# Designing a minibinder against a Pantoea tail fiber assembly protein

The target is a tail fiber assembly protein from Pantoea, or possibly one domain of it.

Target sequence: MKIYYSLNSQGFYPEEMFDDYKAAGSLPDDLNEISQKKYEAFFNPPEGYGAVFDEKGPRITKLPGIDHIAVAENQRQIRLAEIGPATSTLQTKLLMGRKLTAEESSKLNSWMDYSDQLNELDISGAPEISWPDKPQEKSPH

Starting binder sequence: SNPPKKWIVEAKVYLGNLVEEYSKEFDTEEEAEKEARRVLKELKEEYENSIYPAGINVYIEDPFGGIKFFPDQ

Predicted starting complex, target first:
């Protein structure tokens, strides 16, 4: 089955239906043939490719490669964002001038060490990153 | 028999692989086009700041089997 495309409508039209499109008044006047292989690839691109239909017509194009440095930075920021919620009560106690217990101080120090480790981590070797372990939460035993 | 004329809105999102898929039928082209534009806008906003490259395909299949593409531009 032959498939045509129109730049004006950005649409695809099977040849066997042309008479129906004409009867409906919706057959474009700028039709170009596309091979079955290209048509199928447009709707199921190979891994790493995306479909584009613009002024140059339907085609597949190589997607940008994964920016592993950007991914690693995002992963760092996600981990850093966990520190505030995990320490918020302890931070509030300090701001109010309350004393922390030895256990509370140890927990807060562990999270601050984790923060330092995250900020100091060299991510230039992404995606091979050795992420520091989060501080141990209390055992639920 | 003549099946009812249906316009089918389809949307697919690829982050390398297919990760999101949407399909809905409409009785008129006008309803389908409104939905296609809405879905395209929603998906573009959802993936605007994605650190992974996203391919977004939104299209309408008409009752004749033709397809109108709504580009990610």
């Amino acid at each position: 089955m032959k498939i045509y495309y129109s730049l004006n409508s950005q649409g695809f039209y099977p040849e066997e239906m042309f008479d129906d499109y004409k009867a409906a008044g919706s057959l474009p006047d700028d039709l170009n043939e596309i091979s079955q292989k290209k048509y199928e690839a447009f709707f199921n691109p190979p891994e790493g490719y995306g479909a584009v239909f613009d002024e140059k017509g339907p085609r597949i194009t190589k997607l940008p490669g994964i920016d592993h440095i950007a991914v690693a930075e995002n992963q760092r920021q996600i981990r850093l964002a966990e520190i505030g919620p995990a320490t918020s009560t302890l931070q509030t106690k300090l701001l109010m001038g309350r004393k922390l217990t030895a256990e509370e101080s140890s927990k807060l120090n562990s999270w601050m060490d984790y923060s330092d480790q995250l900020n100091e981590l060299d991510i230039s070797g992404a995606p091979e990153i050795s992420w520091p372990d989060k501080p141990q939460e209390k055992s639920p035993h | 028999s003549n099946p009812p004329k249906k316009w089918i809105v389809e949307a697919k999102v690829y982050l390398g692989n297919l990760v999101e898929e949407y399909s809905k039928e409409f009785d008129t082209e006008e309803e389908a086009e409104k939905e296609a534009r809405r879905v395209l806008k929603e998906l573009k906003e959802e993936y605007e700041n994605s650190i992974y490259p996203a391919g977004i395909n939104v299209y309408i299949e008409d009752p004749f089997g033709g397809i109108k593409f709504f580009p990610d531009q």

Every structure and every effect on binding described here comes from computation, not from experiment.

## The binder's fourth strand and its surroundings

The first round gives the binder alanine in place of Pro53, serine in place of Asp62 and methionine in place of Ile67. This variant is dropped, as it is predicted to bind far worse than the starting design, which remains the incumbent. In the incumbent, Pro53 rests on target Pro64, Asp62 hydrogen-bonds to target Tyr21, and Ile67 pairs its backbone with target Phe12 while touching target Phe43. The variant has no reliable docked structure, so the damage cannot be traced to one mutation.

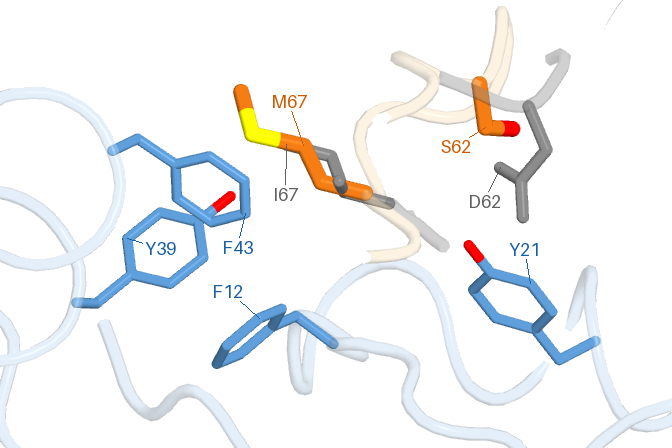
Methionine in place of Ile67 and serine in place of Asp62, with target Phe12, Tyr21, Tyr39 and Phe43; old side chains are gray, new ones orange and target residues blue. These views use one predicted model apiece and draw its polar contacts as dashes; some don't hold up in repeat predictions, and the text doesn't count them.

The second round tries valine in place of Ile51, leucine in place of Asp62 and isoleucine in place of Pro71. Predicted affinity moves downward, and the incumbent stays. Ile51 lies against Val71 and Asn74 of a target helix, and Pro71 against target Gln10. The new binding mode is uncertain, but valine has less reach, and leucine cannot accept a hydrogen bond from target Tyr21.

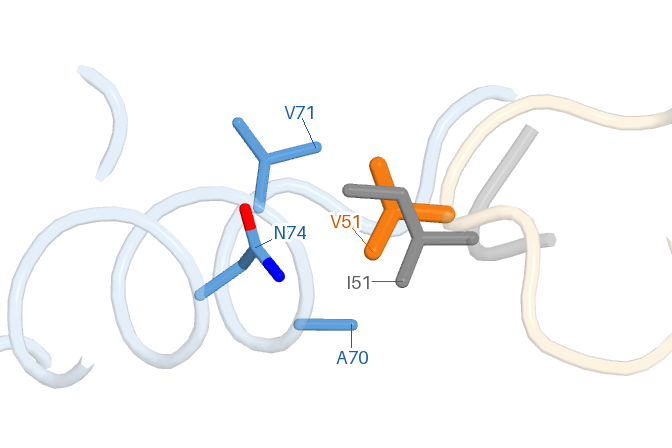
Valine in place of Ile51, with target Ala70, Val71 and Asn74.

With lysine in place of Glu20, threonine in place of Asn57 and serine in place of Gly66, the binder is predicted to grip far worse, and the mutations are discarded. Glu20 has no lasting contact and Asn57 only grazes target Ala51, whereas the Gly66 backbone hydrogen-bonds to target Tyr21. A side chain there may crowd that close approach, although no dependable complex emerges to show it.

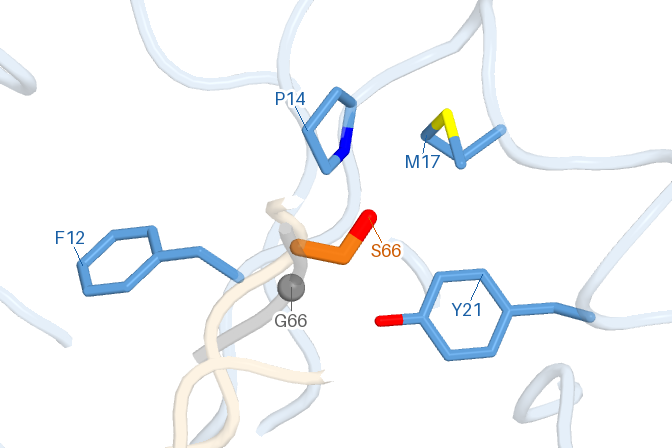
Serine in place of Gly66, with target Phe12, Pro14, Met17 and Tyr21.

Next come asparagine in place of Pro53, leucine in place of Phe64 and leucine in place of Gly65. Modelled binding falls far below the incumbent's, and none is kept. Besides removing the proline that meets target Pro64, the round alters Phe64, which covers target Met17, Asp20, Tyr21 and Ala24, and Gly65, which brushes target Pro14 and Tyr21. Losing glycine could strain the backbone, but the variant cannot be placed with confidence.

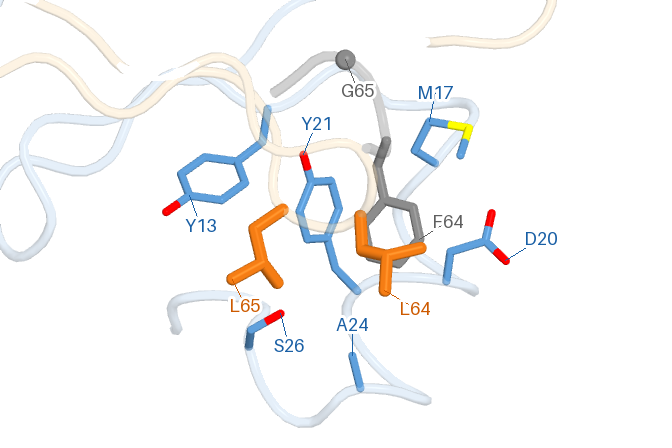
Leucine in place of both Phe64 and Gly65, laid onto the earlier design's pose, with target Tyr13, Met17, Asp20, Tyr21, Ala24 and Ser26.

The fifth round introduces phenylalanine in place of Tyr59, tyrosine in place of Lys68 and lysine in place of Phe69. The variant is dropped for far weaker predicted binding. Tyr59 and Lys68 make little contact, but Phe69 pairs its backbone with target Gln10 and sets its ring against target Phe42 and Phe53. A charge in that aromatic patch is a plausible cause, with no trustworthy pose to confirm it.

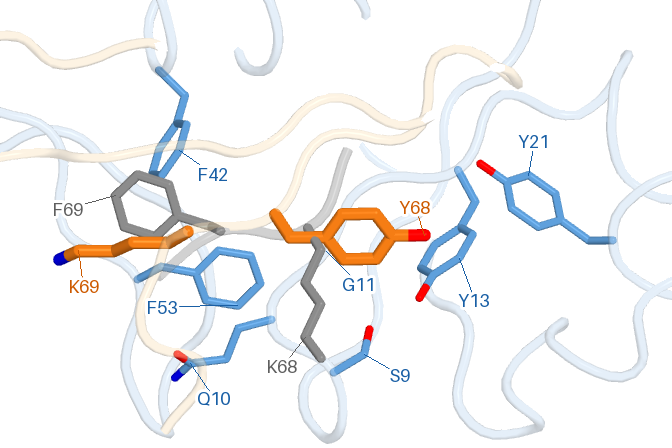
Lysine in place of Phe69 and tyrosine in place of Lys68, with target Ser9, Gln10, Gly11, Tyr13, Phe42 and Phe53.

Under serine in place of Pro53, valine in place of Asp62 and tryptophan in place of Pro71, computed affinity moves far downward, leaving the incumbent unchanged. Valine cannot reproduce the hydrogen bond to target Tyr21, and the prolines that meet target Pro64 and Gln10 are both gone. Docking is again unresolved, so their separate costs are unknown.

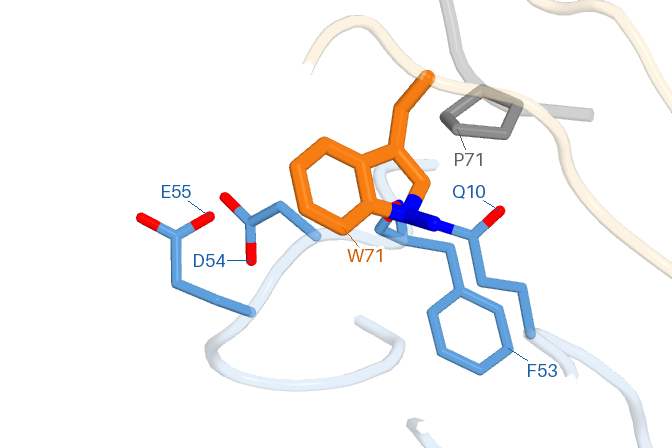
Tryptophan in place of Pro71, with target Gln10, Phe53, Asp54 and Glu55.

With aspartate in place of Gly65 and glutamate in place of Phe69, the expected grip is far worse, and the pair is set aside. No credible complex results. Carboxylates are costly to strip of water, so one may be unwelcome beside target Pro14, or between target Phe42 and Phe53, where the binder's ring had been.

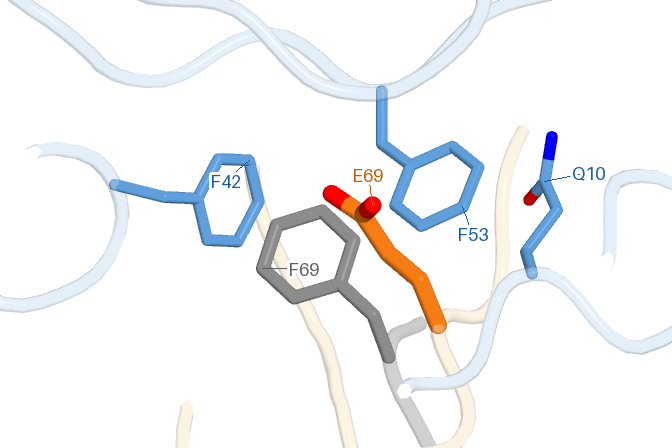
Glutamate in place of Phe69, with target Gln10, Phe42 and Phe53.

The eighth round combines valine in place of Tyr52, methionine in place of Gly66 and leucine in place of Phe69. Relative to the incumbent, modelled binding moves far downward, and nothing carries forward. Tyr52 normally leans on target Val71. Leucine keeps position 69 hydrophobic but may fill the aromatic patch poorly; without a settled pose, the smaller residue at 52 or the bulkier one at 66 could equally be responsible.

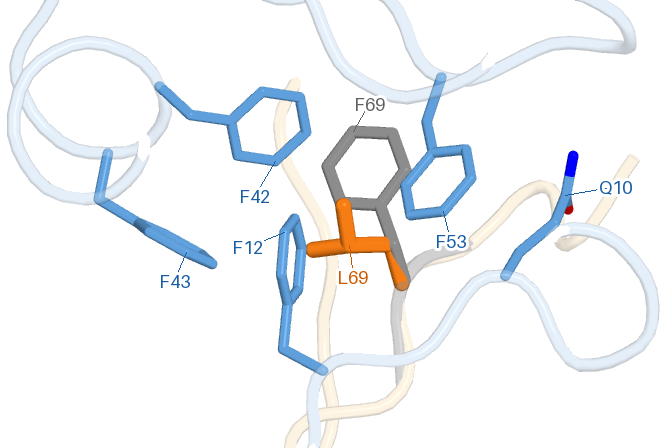
Leucine in place of Phe69, laid onto the earlier design's pose, with target Gln10, Phe12, Phe42, Phe43 and Phe53.

## The loops at the edges of the interface

The ninth round places glutamine in place of Gly16 and serine in place of Asn57. The variant is kept, with better predicted binding, and becomes the incumbent. Gly16 only skimmed target Glu47, whereas glutamine reaches across to lie on target Ile66. Position 57 remains in faint contact with target Ala51. The added packing is the likelier explanation, although the two mutations are not tested apart.

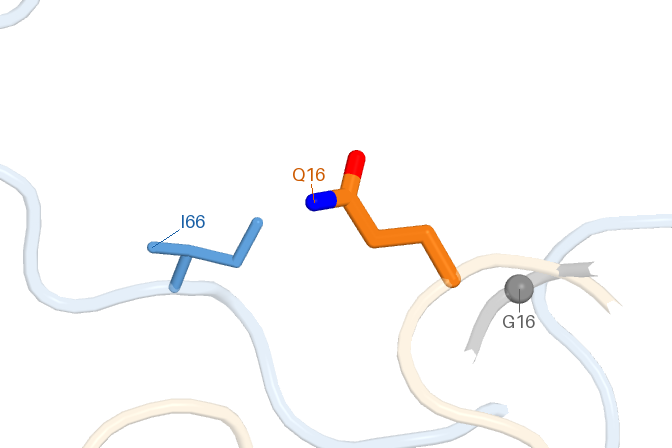
Glutamine in place of Gly16, with target Ile66.

Under leucine in place of Ile51 and leucine in place of Phe64, predicted affinity moves upward, and both enter the incumbent. Leu51 retains target Val71 and Asn74 and adds Ala70, perhaps because its branch point lies farther from the backbone. Leu64 gives up target Ala24 but still covers Met17, Asp20 and Tyr21. An aromatic ring therefore seems dispensable at 64, which shifts suspicion in the fourth round toward its other mutations.

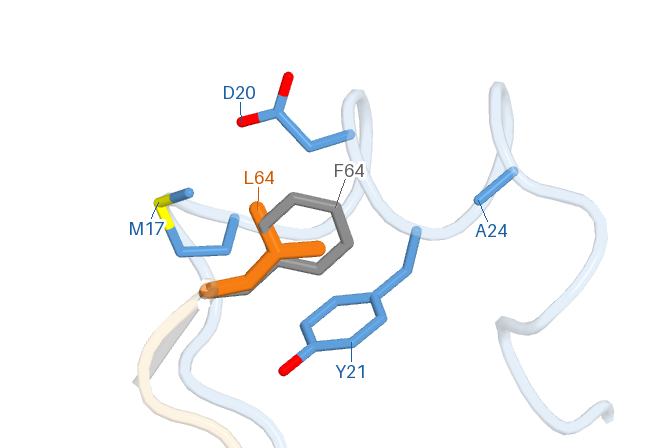
Leucine in place of Phe64, with target Met17, Asp20, Tyr21 and Ala24.

With asparagine in place of Gln16 and threonine in place of Pro53, the modelled grip is worse, so the incumbent stands. The shorter amide keeps a backbone hydrogen bond with target Gly48 and gains a bond to Glu47, but leaves Ile66. Threonine still meets target Pro64, yet binder Leu51 loses target Ala70 and binder Tyr52 loses target Val71. Proline's rigidity may help hold this loop against the helix.

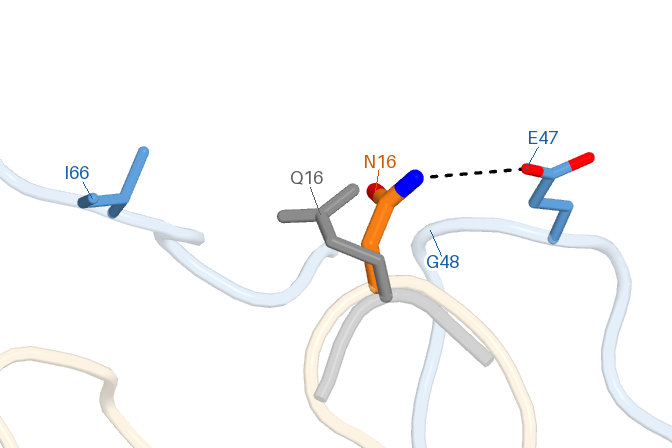
Asparagine in place of Gln16, with target Glu47, Gly48 and Ile66.

After tryptophan in place of Tyr52 and lysine in place of Leu64, computed binding moves far downward, and both are rejected. Tyr52 spans target Ile66 and Val71, while tryptophan retains only Ile66. Lysine touches the same target residues as leucine, so the contacts alone hardly explain so large a fall. A charge beside target Met17 and Tyr21 may be unfavorable, even with Asp20 nearby.

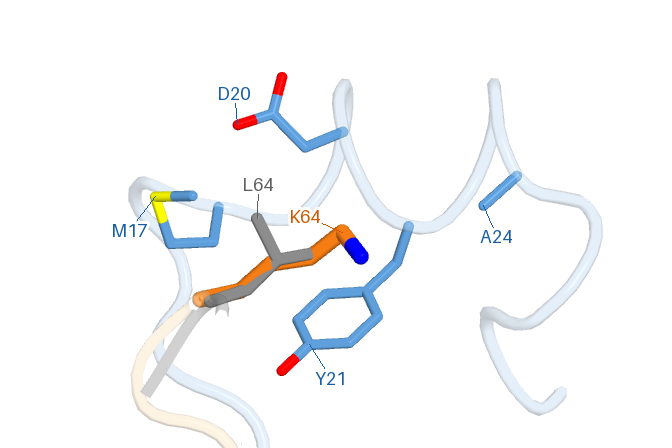
Lysine in place of Leu64, with target Met17, Asp20, Tyr21 and Ala24.

The thirteenth round brings arginine in place of Lys12 and tyrosine in place of Leu51. This variant is dropped, being predicted to bind far worse. Arginine turns a slight contact into a hydrogen bond with the backbone of target Phe43. Tyrosine, however, loses target Val71 and only brushes Ala70 and Asn74, suggesting that a large ring fits the helix poorly and the new bond cannot compensate.

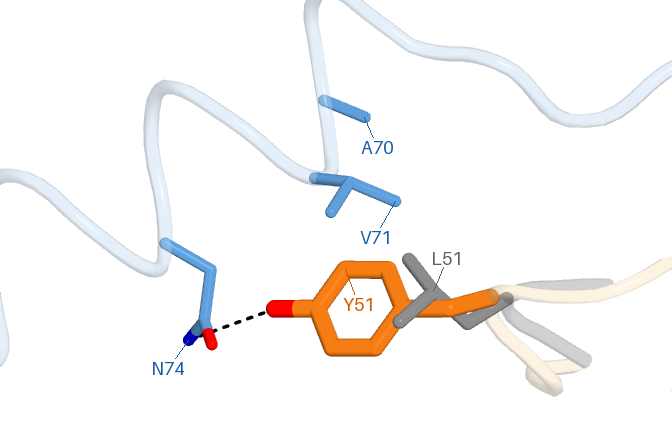
Tyrosine in place of Leu51, with target Ala70, Val71 and Asn74.

## The binder's third strand, tail and neighboring loops

Under aspartate in place of Asn17, isoleucine in place of Gly55 and lysine in place of Pro71, expected affinity moves downward, and the incumbent is retained. Asp17 just reaches target Leu63, Ile55 sits loosely near target Ala51, Thr61 and Leu63, and Lys71 lies on target Gln10 as proline did. Binder Leu51 loses target Ala70, but binder Tyr14 gains target Gly50 and Leu63, and Phe69 gains target Phe12. These contacts do not clearly account for the decline.

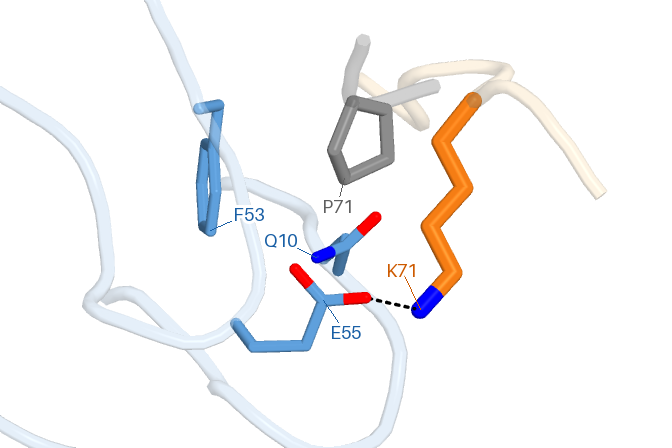
Lysine in place of Pro71, with target Gln10, Phe53 and Glu55.

With glycine in place of Leu18, isoleucine in place of Gly55 and lysine in place of Pro71, the binder is predicted to grip better and becomes the incumbent. Ile55 now settles on target Gly50 and Leu63, while Lys71 touches target Gln10 and Asp54 and forms a salt bridge with Glu55. Binder Tyr14 gains target Gly50 and Ala51, and Gln16 hydrogen-bonds to the backbone of target Pro64.

Only positions 17 and 18 distinguish this variant from the previous one. Position 18 has no stable target contact, so glycine may act indirectly by letting the adjacent loop adjust, or Asp17 may have been the earlier obstacle.

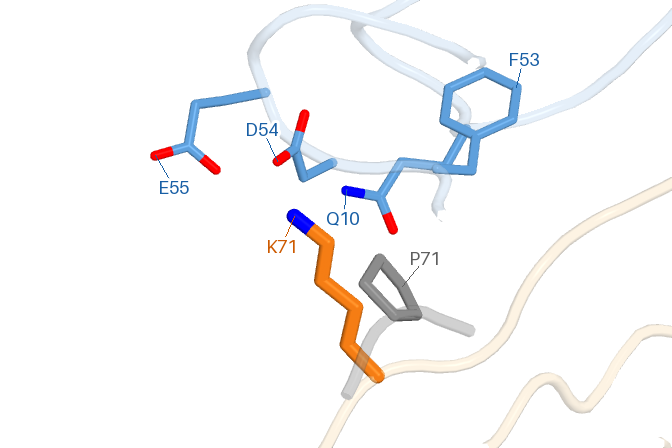
Lysine in place of Pro71, with target Gln10, Phe53, Asp54 and Glu55.

After lysine in place of Gln16 and leucine in place of Asp62, modelled binding moves far below the incumbent's, and neither is adopted. Gln16 hydrogen-bonds to the backbone of target Leu63 and Pro64 and rests on Ile66; lysine only skims this loop. Leu62 loses target Tyr21 altogether. Binder Leu64 also leaves target Met17, Ile67 stops packing on target Phe12, and the Lys71 salt bridge breaks, suggesting that the polar anchors help seat the whole interface.

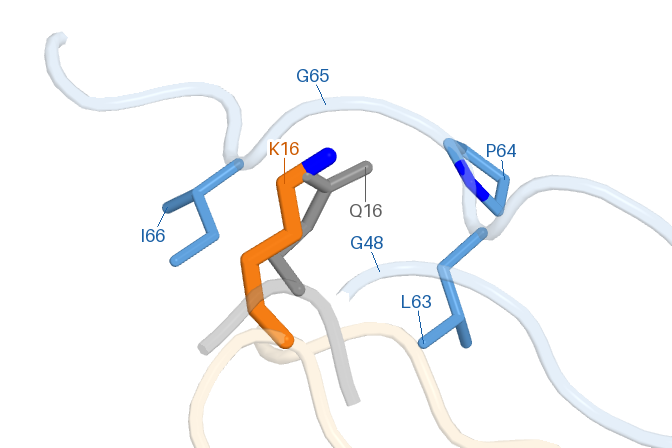
Lysine in place of Gln16, with target Gly48, Leu63, Pro64, Gly65 and Ile66.

The seventeenth round tests lysine in place of Leu51 and lysine in place of Ile55. The variant is dropped for weaker predicted binding. Lys51 touches target Ala70 and Val71 but loses Asn74, while Lys55 keeps target Gly50 and Leu63 and adds Val52. Neither forms a salt bridge, and the one between binder Lys71 and target Glu55 disappears. These largely nonpolar sites probably offer a charge little compensation.

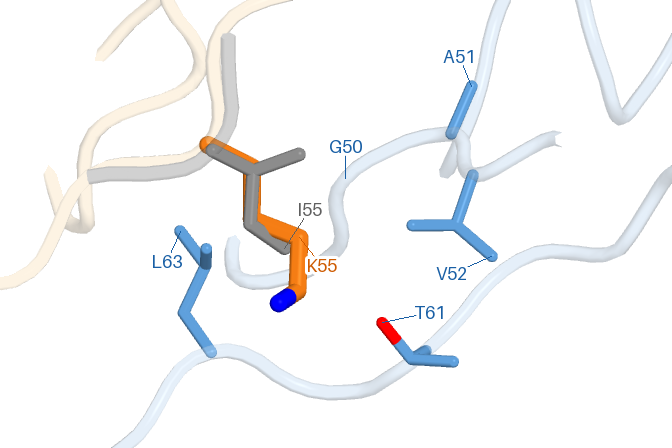
Lysine in place of Ile55, with target Gly50, Ala51, Val52, Thr61 and Leu63.

Under phenylalanine in place of Tyr52 and proline in place of Lys68, predicted affinity stays about level, and the incumbent remains. Phenylalanine keeps target Ile66 and Val71, so the hydroxyl appears unnecessary. Pro68 makes only light contact, but the strand seems to slip: binder Phe70 takes over from Phe69 in pairing with target Gln10 and touching Phe42. Phe69 also leaves target Phe12, while binder Ser57 gains a hydrogen bond to the backbone of target Ala51. Gains and losses may cancel.

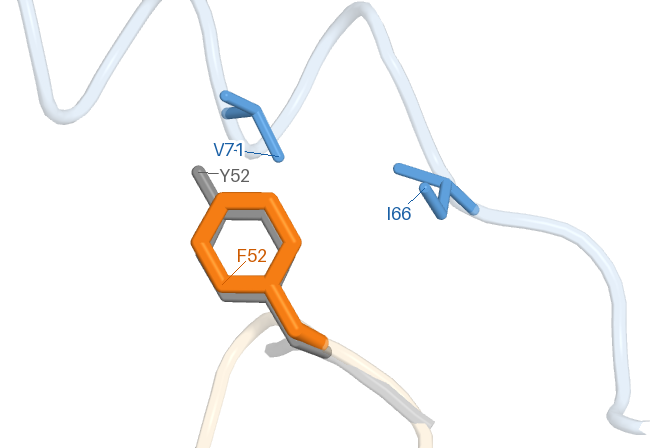
Phenylalanine in place of Tyr52, with target Ile66 and Val71.

## What the target wants from a binder

The best design comes from the fifteenth round, has a confidently modelled interface and is predicted to bind far better than the start. It carries Gln16, Gly18, Leu51, Ile55, Ser57, Leu64 and Lys71.

Final binder sequence: SNPPKKWIVEAKVYLQNGVEEYSKEFDTEEEAEKEARRVLKELKEEYENSLYPAIISVYIEDPLGGIKFFKDQ

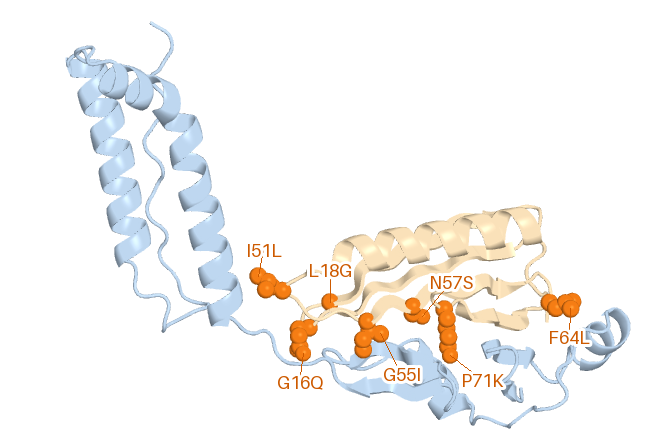
The whole final complex, with the target pale blue, the binder pale orange and the side chains that differ from the start as orange spheres.

The predictions favor a binder strand that pairs with target Gln10 and Phe12, with Ile67 and Phe69 covering target Phe12, Phe42, Phe43 and Phe53. Beside it, they favor Asp62 bonded to target Tyr21, leucine at 64, and glycines at 65 and 66. Across the target's Leu63 to Asn74 stretch, the preferred binder residues are glutamine at 16, leucine at 51, tyrosine or phenylalanine at 52, proline at 53 and isoleucine at 55. Lys71 complements target Glu55, although it and Ile55 accompany a predicted gain only in the variant with Gly18 and Asn17.

Because mutations come in groups, each preference is an inference. The predictions argue against charges at binder positions 51, 55, 64 and 69, larger rings at 51 and 52, and replacing Gln16, Pro53, Asp62 or the paired glycines.